# Mutations in an antibody Fv directed at ribosomal protein uL22

The target is large ribosomal subunit protein uL22 from the Patescibacteria group.

Target sequence: MSNGAKAILKNYRQSPRKVRLVADAIRGKSVSRAEILLTHMDKLAAKQVKKLLAAAVANAKQGGLEKENLLIKNIAVDKGFVFKKSMPRARGRATPIRKRTSHITLELRSSGSNNEVRSKK

Starting Fv, with heavy chain (HC) and light chain (LC) each numbered sequentially: VH: QVQLQQSGPEVVKPGASVKMSCKASGYTFTSYLMHWVRQKPGQGLDWIGYIMPKDGTTDYDEKFKGKATLTSDTSTSTAYMELSSLRSEDTAVYYCAREEVRPGQIIGFDYWGQGTLVTVSS VL: DIVMTQSPDSLAVSLGERVTMNCKSSQSLVSYYTKNNGLAWYQQKPGQSPKLLIYWASTRASGVPDRFSGSGSGTDFTLTISSVQAEDVAVYYCQQDYSDITFGGGTKLEIK

Backbone model:
């Protein structure tokens, strides 16, 4: 049985900066807590990351892991393809615009694998 | 003016249950997580769990699973915690506190209730 | 869970003295992209509920006097009160929210 699972989305049409805020909010958290945060976070990127998380969870379930035992091991957001476009302006001028995309890699691990029993001090 | 108003103190016998309340005002109740924190006499802060009022989703620290039950009523903007099978060591002040759901690193608990004292004595 | 350890357990100082207290986490609290630390400080005066003082290790919450400052990054954090006043008698708690939520054991500040 694997100790985790992974899901990848390439060239998502949002800038890495916008996606990275969502990534930082959920990195290291349990899947259950991440789902709550992504569901109630009012950002387009959160909806897409939630879909990616669901895909990673489905992959983990195929490997025999239980959702309640999963943590977000890592979520990486890399620069994807950059489109250059022109935006029309007054007096016949056009301004160059860059449309950035993101590669998102989400990795899960089992929380109970080789870890000691938690205690609160 | 954000306010979290908690129910009054409870004195109960061992084995009883208690249900306390935390009424929110001055903000959109369904947009924030509501956390519960225990503080035993002379001791530190002990995280119990949270509820998301918008959909009723909960999460608990492991040692409070089966002890605490979190619910909410969005029509009255009130969160509830029920503690079951109380023992003398459950004597403590219980706080509610809110957390903003946001992108990036969270800010912590910016508003707390005044606390509900639960005394368990025979 | 991430274990939060505060030191010292208590301290007593004279009015106007500079005070530092420490909080150590069992793993790094640094957010990978934003570089903010998931570390907050709370003040709990006798008989009162906790009050948020500092978030992201070093950002003062609204209405907190500028004599309170937070510093540190990663696993080692410090709360500093530059000139202690009588109303600063309290227990100070650190809290991580990088993963699950845990609190430090607290540092009690008293006036000599």
């Amino acid at each position: 049985m694997s100790n985790g699972a992974k899901a990848i989305l390439k060239n998502y049409r949002q800038s890495p900066r916008k996606v990275r805020l969502v990534a930082d909010a959920i990195r290291g958290k349990s899947v259950s807590r991440a789902e709550i945060l992504l569901t109630h976070m009012d950002k387009l990127a959160a909806k897409q990351v939630k879909k990616l998380l669901a895909a990673a969870v489905a992959n983990a379930k195929q490997g025999g892991l239980e959702k309640e035992n999963l943590l977000i091991k890592n979520i990486a957001v890399d620069k994807g393809f950059v489109f250059k476009k022109s935006m029309p302006r007054a007096r016949g001028r056009a301004t160059p615009i860059r449309k950035r995309t993101s590669h998102i890699t989400l990795e899960l691990r089992s929380s109970g694998s080789n870890n000691e029993v938690r205690s609160k001090k | 003016q954000v306010q979290l108003q908690q129910s009054g103190p409870e004195v109960v016998k061992p084995g009883a249950s208690v249900k306390m309340s935390c009424k929110a005002s001055g903000y959109t109740f369904t947009s924030y997580l509501m956390h519960w924190v225990r503080q035993k006499p002379g001791q530190g802060l002990d995280w119990i769990g949270y509820i998301m009022p918008k959909d009723g989703t909960t999460d608990y620290d492991e040692k409070f699973k089966g002890k605490a039950t979190l619910t909410s009523d969005t029509s009255t903007s009130t969160a509830y915690m029920e503690l079951s099978s109380l023992r003398s060591e459950d004597t403590a002040v219980y706080y509610c506190a809110r957390e903003e759901v946001r992108p990036g690193q969270i800010i912590g608990f910016d508003y707390w209730g005044q606390g509900t004292l639960v005394t368990v004595s025979s | 869970d991430i274990v939060m350890t505060q030191s010292p357990d208590s301290l007593a100082v004279s009015l106007g003295e500079r005070v530092t207290m420490n909080c150590k986490s069992s793993q790094s609290l640094v957010s990978y992209y934003t570089k903010n630390n998931g570390l907050a400080w709370y003040q709990q005066k006798p008989g009162q509920s906790p009050k948020l003082l500092i978030y992201w290790a070093s950002t003062r919450a609204s209405g907190v006097p500028d004599r309170f400052s937070g510093s540190g990054s990663g696993t080692d954090f410090t709360l500093t009160i530059s000139s202690v006043q009588a109303e600063d008698v309290a227990v100070y708690y650190c809290q991580q929210d990088y993963s699950d939520i845990t609190f430090g054991g607290g540092t009690k500040l008293e006036i000599k």

All structures and outcomes are computed predictions that have not been tested experimentally.

## Step 1: HC Trp104 and LC His33

With tryptophan in place of HC Gly104 and histidine in place of LC Tyr33, the binder is predicted to bind far more loosely. LC Tyr33 lies against target residues (unprefixed throughout) Arg20, Ala23, Asp24, Arg27 and Val77, hydrogen bonding to Asp24 and the Val77 backbone. Histidine meets only Leu21 and Asp24. The tryptophan packs on Leu21, Ala25, Met41 and Lys43 but loses glycine's backbone bond to Leu21. The binder shifts, and HC CDR2 releases His40. The starting design remains the incumbent.

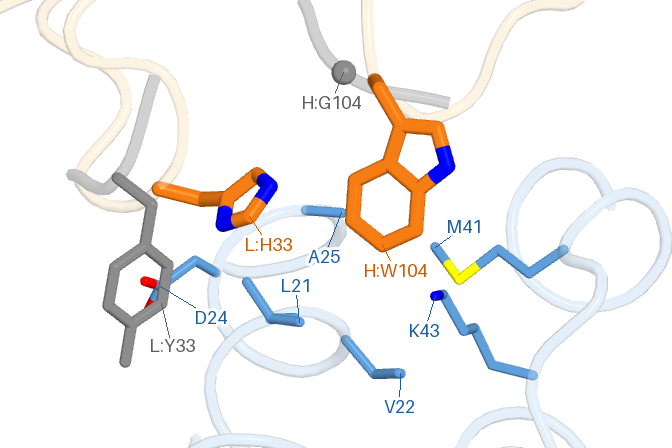
LC His33 and HC Trp104 near Leu21, Asp24 and Met41, with new side chains orange, superposed old ones gray and target residues blue. Only one of the repeated predictions is pictured each time, with dashes for its possible hydrogen bonds; only those that persist from model to model count as bonds in the text.

## Step 2: LC Asn32 and LC Asp99

Asparagine in place of LC Tyr32, with aspartate in place of LC Ser99, makes predicted binding much weaker. In the incumbent, the tyrosine rests on Arg27 and the serine's backbone hydrogen bonds to Arg33. Asparagine may offer Arg27 too little surface, but the variant cannot be placed reliably, so the cause is uncertain. Neither mutation is kept.

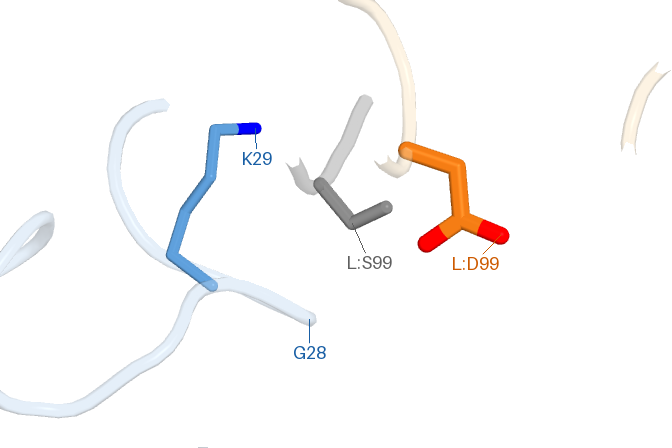
Aspartate in place of LC Ser99, beside Gly28 and Lys29.

## Step 3: LC Ile33 and LC Phe101

The sequence with isoleucine in place of LC Tyr33 and phenylalanine in place of LC Ile101 is expected to bind more loosely. The phenylalanine preserves packing on Arg33, whereas LC Ile33 trades the tyrosine's whole network for contact with Ala25. The binder moves, loosening HC contacts with Ile36, His40 and Met41. The missing ring and hydroxyl are the likelier cause, and the incumbent stands.

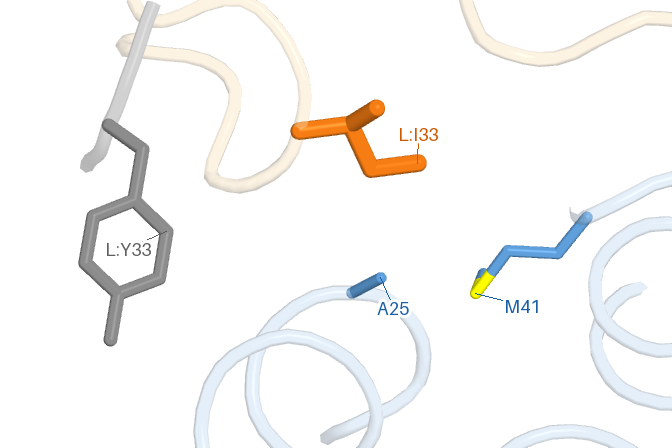
Isoleucine in place of LC Tyr33 in the new pose, with Ala25 and Met41.

## Step 4: HC Phe102 and LC Val33

With phenylalanine in place of HC Arg102 and valine in place of LC Tyr33, the binder is predicted to bind far more loosely. No dependable complex emerges. The arginine only grazes Ala25 and Met41, so suspicion falls on the valine, which is too short to reach the Val77 backbone as tyrosine does. Both mutations are dropped.

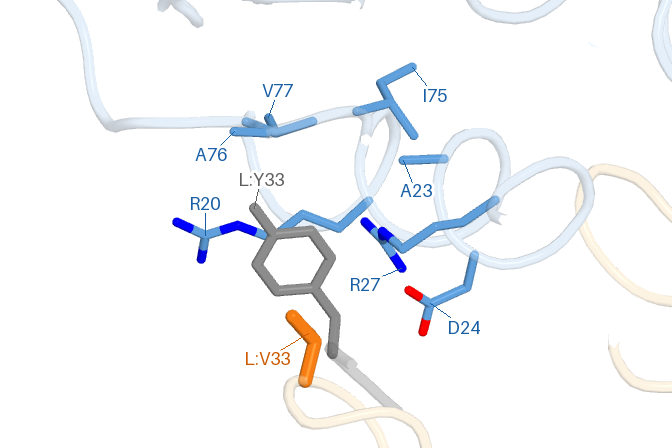
Valine in place of LC Tyr33, laid onto the earlier pose near Arg20, Asp24, Arg27 and Val77.

## Step 5: HC Ile102 and HC Thr103

Isoleucine in place of HC Arg102, with threonine in place of HC Pro103, makes modelled binding weaker. The isoleucine gains packing and a backbone bond with Asp42. However, proline's contacts with Leu21, Met41 and Lys43 dwindle to a brush with Lys43, and HC Val101 leaves His40 and Met41. These losses in HC CDR3 apparently outweigh the gain, and the incumbent is retained.

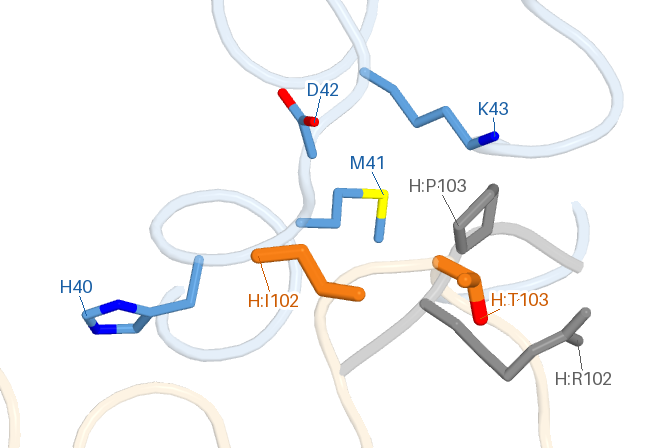
HC Ile102 and HC Thr103 in the new pose, beside His40, Met41, Asp42 and Lys43.

## Step 6: HC Phe32 and HC Met50

The sequence with phenylalanine in place of HC Tyr32 and methionine in place of HC Tyr50 is predicted to bind more tightly. HC position 32 has no stable target contact either way, and methionine packs on Arg33 and Ile36 just as tyrosine does. A flexible side chain may fit this helix better, but the contacts do not explain the gain. This variant becomes the incumbent.

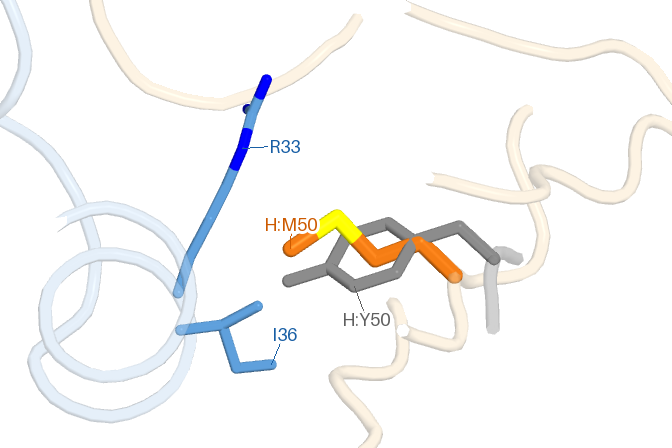
Methionine in place of HC Tyr50, against Arg33 and Ile36.

## Step 7: HC Tyr33, HC Asn55, LC Ser33 and LC Asn97

With tyrosine in place of HC Leu33, asparagine in place of both HC Asp55 and LC Asp97, and serine in place of LC Tyr33, the binder is expected to bind far more loosely. Its position is unresolved. In the incumbent, HC Leu33 skims Ile36 and Leu37, HC Asp55 hydrogen bonds to His40, and the LC Asp97 backbone bonds to Lys29. No mutation is isolated, although removing LC Tyr33 again accompanies a loss. All are discarded.

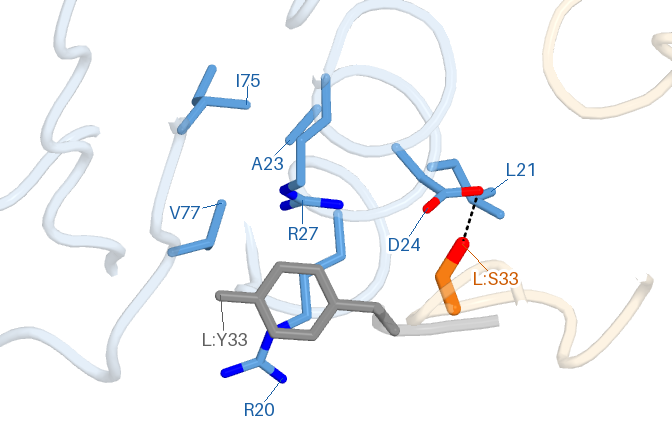
Serine in place of LC Tyr33, near Arg20, Asp24, Arg27 and Val77.

## Step 8: HC Ile33 and HC Ser52

Isoleucine in place of HC Leu33, with serine in place of HC Met52, makes predicted binding stronger. The isoleucine packs on Ile36, Leu37 and His40, where leucine makes only glancing contact. Methionine simply leans on His40, whereas serine hydrogen bonds to it and packs on Ile36. HC Asp55 gives up its own bond to His40, and HC Lys54 moves to Thr39. A branched hydrophobe beside a small hydroxyl seems to fit this helix closely. Both are carried forward.

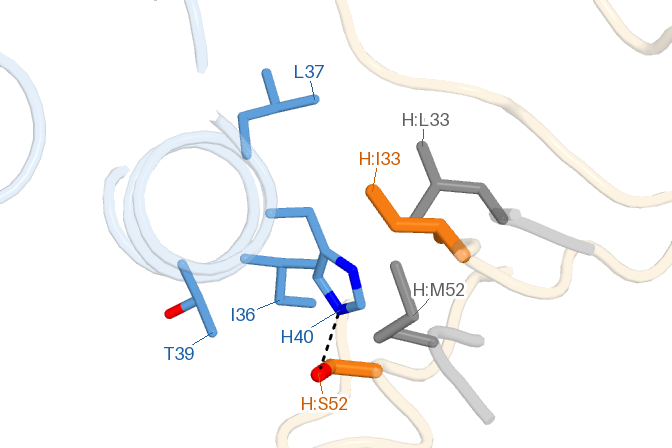
HC Ile33 and HC Ser52 with Ile36, Leu37, Thr39 and His40.

## Step 9: HC Tyr50 and LC Asp31

The sequence with tyrosine in place of HC Met50 and aspartate in place of LC Ser31 is expected to bind far more loosely. The tyrosine packs on Ser32 and Ile36, leaving Arg33. The aspartate abandons serine's contact with Asp24, possibly through charge repulsion, and pairs with Lys29. HC Glu99 gains a salt bridge to Arg33, but the shifted binder loses the HC Ile33 and HC Ser52 contacts with His40 and the HC Asp59 bond to Ser30. The incumbent stays.

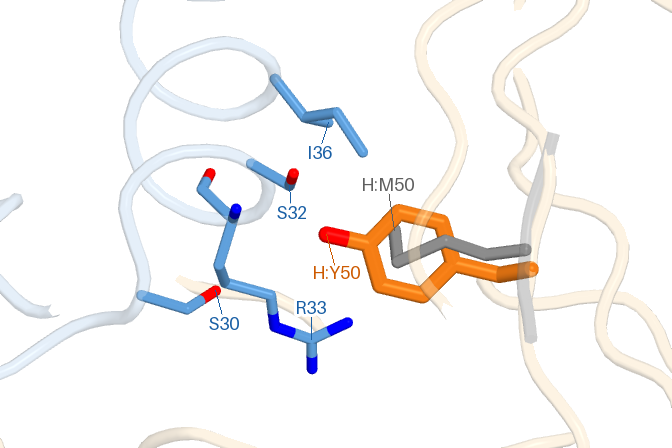
Tyrosine in place of HC Met50 in the new pose, near Ser30, Ser32, Arg33 and Ile36.

## Step 10: HC Asn55, HC Gly103, HC Tyr104 and LC Leu98

With asparagine in place of HC Asp55, glycine in place of HC Pro103, tyrosine in place of HC Gly104 and leucine in place of LC Tyr98, the binder is predicted to bind more tightly. HC Tyr104 exchanges a backbone bond to Leu21 for packing on Leu21, Val22 and Lys43. HC Gly103 surrenders proline's packing on Lys43, but may free the loop to seat the ring. HC position 55 stays peripheral, and LC Leu98 keeps the backbone bond to Lys29. The new packing is a plausible but untested explanation, and all four mutations enter the incumbent.

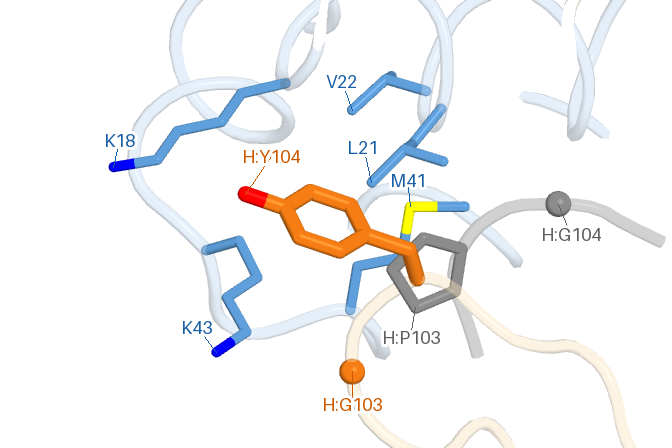
HC Gly103 and HC Tyr104 in the new pose, with Leu21, Val22, Met41 and Lys43.

## Step 11: HC Thr31 and LC His32

Threonine in place of HC Ser31, with histidine in place of LC Tyr32, makes little difference to predicted binding. The hydrogen bond from HC position 31 to His40 uses the backbone and survives. Histidine's ring takes over the packing on Arg27, although LC Tyr33 loses touch with that residue. The incumbent is unchanged.

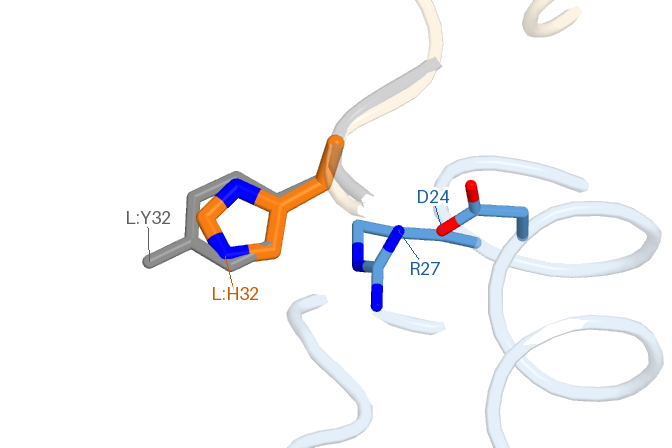
Histidine in place of LC Tyr32, near Asp24 and Arg27.

## Step 12: HC Glu59 and LC Leu32

The sequence with glutamate in place of HC Asp59 and leucine in place of LC Tyr32 is predicted to bind about as tightly. The longer acid keeps the Ser30 hydrogen bond and Ser32 packing but leaves Arg33, which gains a bond from the LC Asp100 backbone. Leucine still covers Arg27, suggesting that a ring is unnecessary there. Neither mutation is adopted.

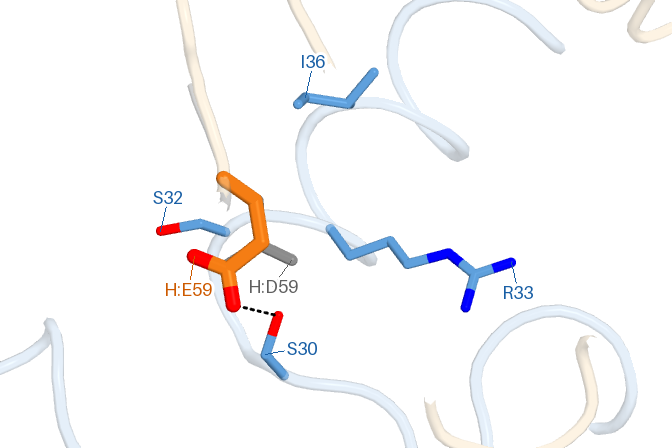
Glutamate in place of HC Asp59, with Ser30, Ser32, Arg33 and Ile36.

## Step 13: LC Ser34 and LC Phe99

With serine in place of LC Thr34 and phenylalanine in place of LC Ser99, the binder is expected to bind much as before. Serine loses threonine's packing on Asp24 but retains its backbone and hydroxyl hydrogen bonds. Phenylalanine keeps the backbone bond to Arg33 and adds contact with Gly28, without evident net benefit. The incumbent holds.

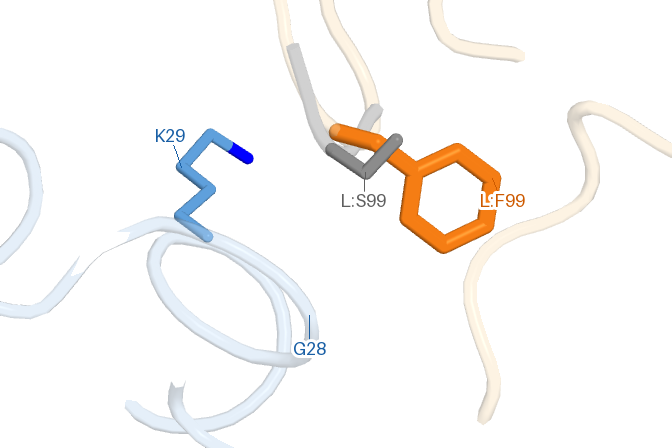
Phenylalanine in place of LC Ser99, beside Gly28 and Lys29.

## Step 14: HC Asp30 and LC Lys31

Aspartate in place of HC Thr30, with lysine in place of LC Ser31, leaves modelled binding about the same. HC position 30 scarcely reaches His40 either way. Lysine packs on Asp24, as serine does, but forms no salt bridge and approaches the like-charged Lys29. Both mutations are set aside.

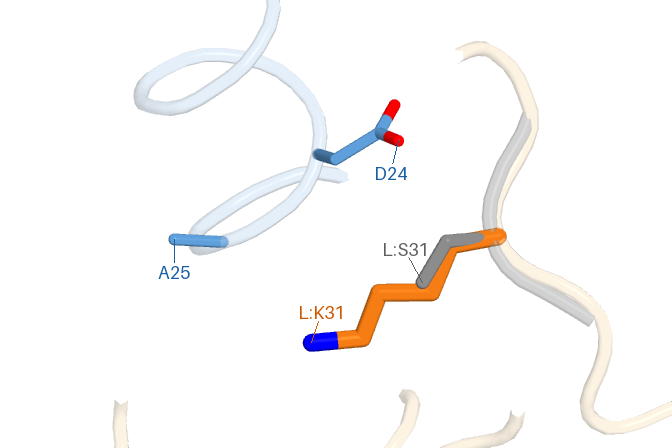
Lysine in place of LC Ser31, near Asp24 and Ala25.

## The final design and the target's preferences

The best design is the step 10 incumbent, which also carries the mutations of steps 6 and 8. It has a confidently modelled interface and is predicted to bind far more tightly than the starting Fv.

Final sequence: VH: QVQLQQSGPEVVKPGASVKMSCKASGYTFTSFIMHWVRQKPGQGLDWIGMISPKNGTTDYDEKFKGKATLTSDTSTSTAYMELSSLRSEDTAVYYCAREEVRGYQIIGFDYWGQGTLVTVSS VL: DIVMTQSPDSLAVSLGERVTMNCKSSQSLVSYYTKNNGLAWYQQKPGQSPKLLIYWASTRASGVPDRFSGSGSGTDFTLTISSVQAEDVAVYYCQQDLSDITFGGGTKLEIK

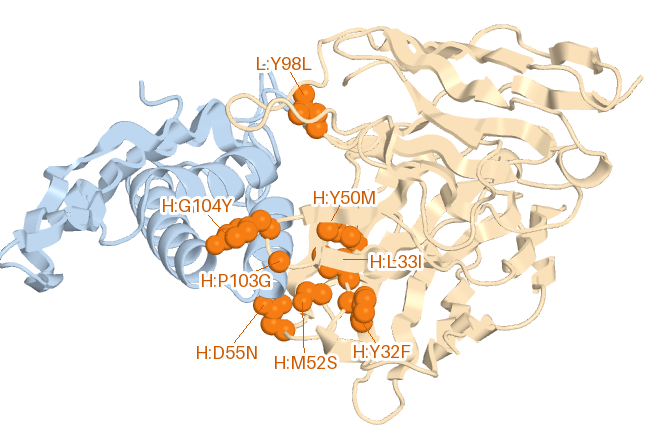
The final complex, with the target pale blue, the binder pale orange and the mutated side chains as orange spheres.

The predictions favor keeping tyrosine at LC 33, spanning Arg20 to Arg27 and reaching Val77, with a small hydroxyl residue at LC 34 for Asp24. Along the helix bearing Arg33, Ile36 and His40, they favor hydrophobic HC Ile33, HC Met50 and HC Val101, with HC Ser52 hydrogen bonding to His40 and an acid at HC 59 for Ser30. Near Leu21, Val22 and Lys43, they favor HC Tyr104 alongside HC Gly103. LC 97 to 99 hold Lys29 and Arg33 largely through the backbone, and LC 32 accepts tyrosine, histidine or leucine.

Because the mutations are tested in groups, individual preferences remain inferences. The predictions argue against replacing LC Tyr33 with smaller residues, pairing LC Asn32 with LC Asp99, and gaining salt bridges or packing at the cost of the contacts around His40.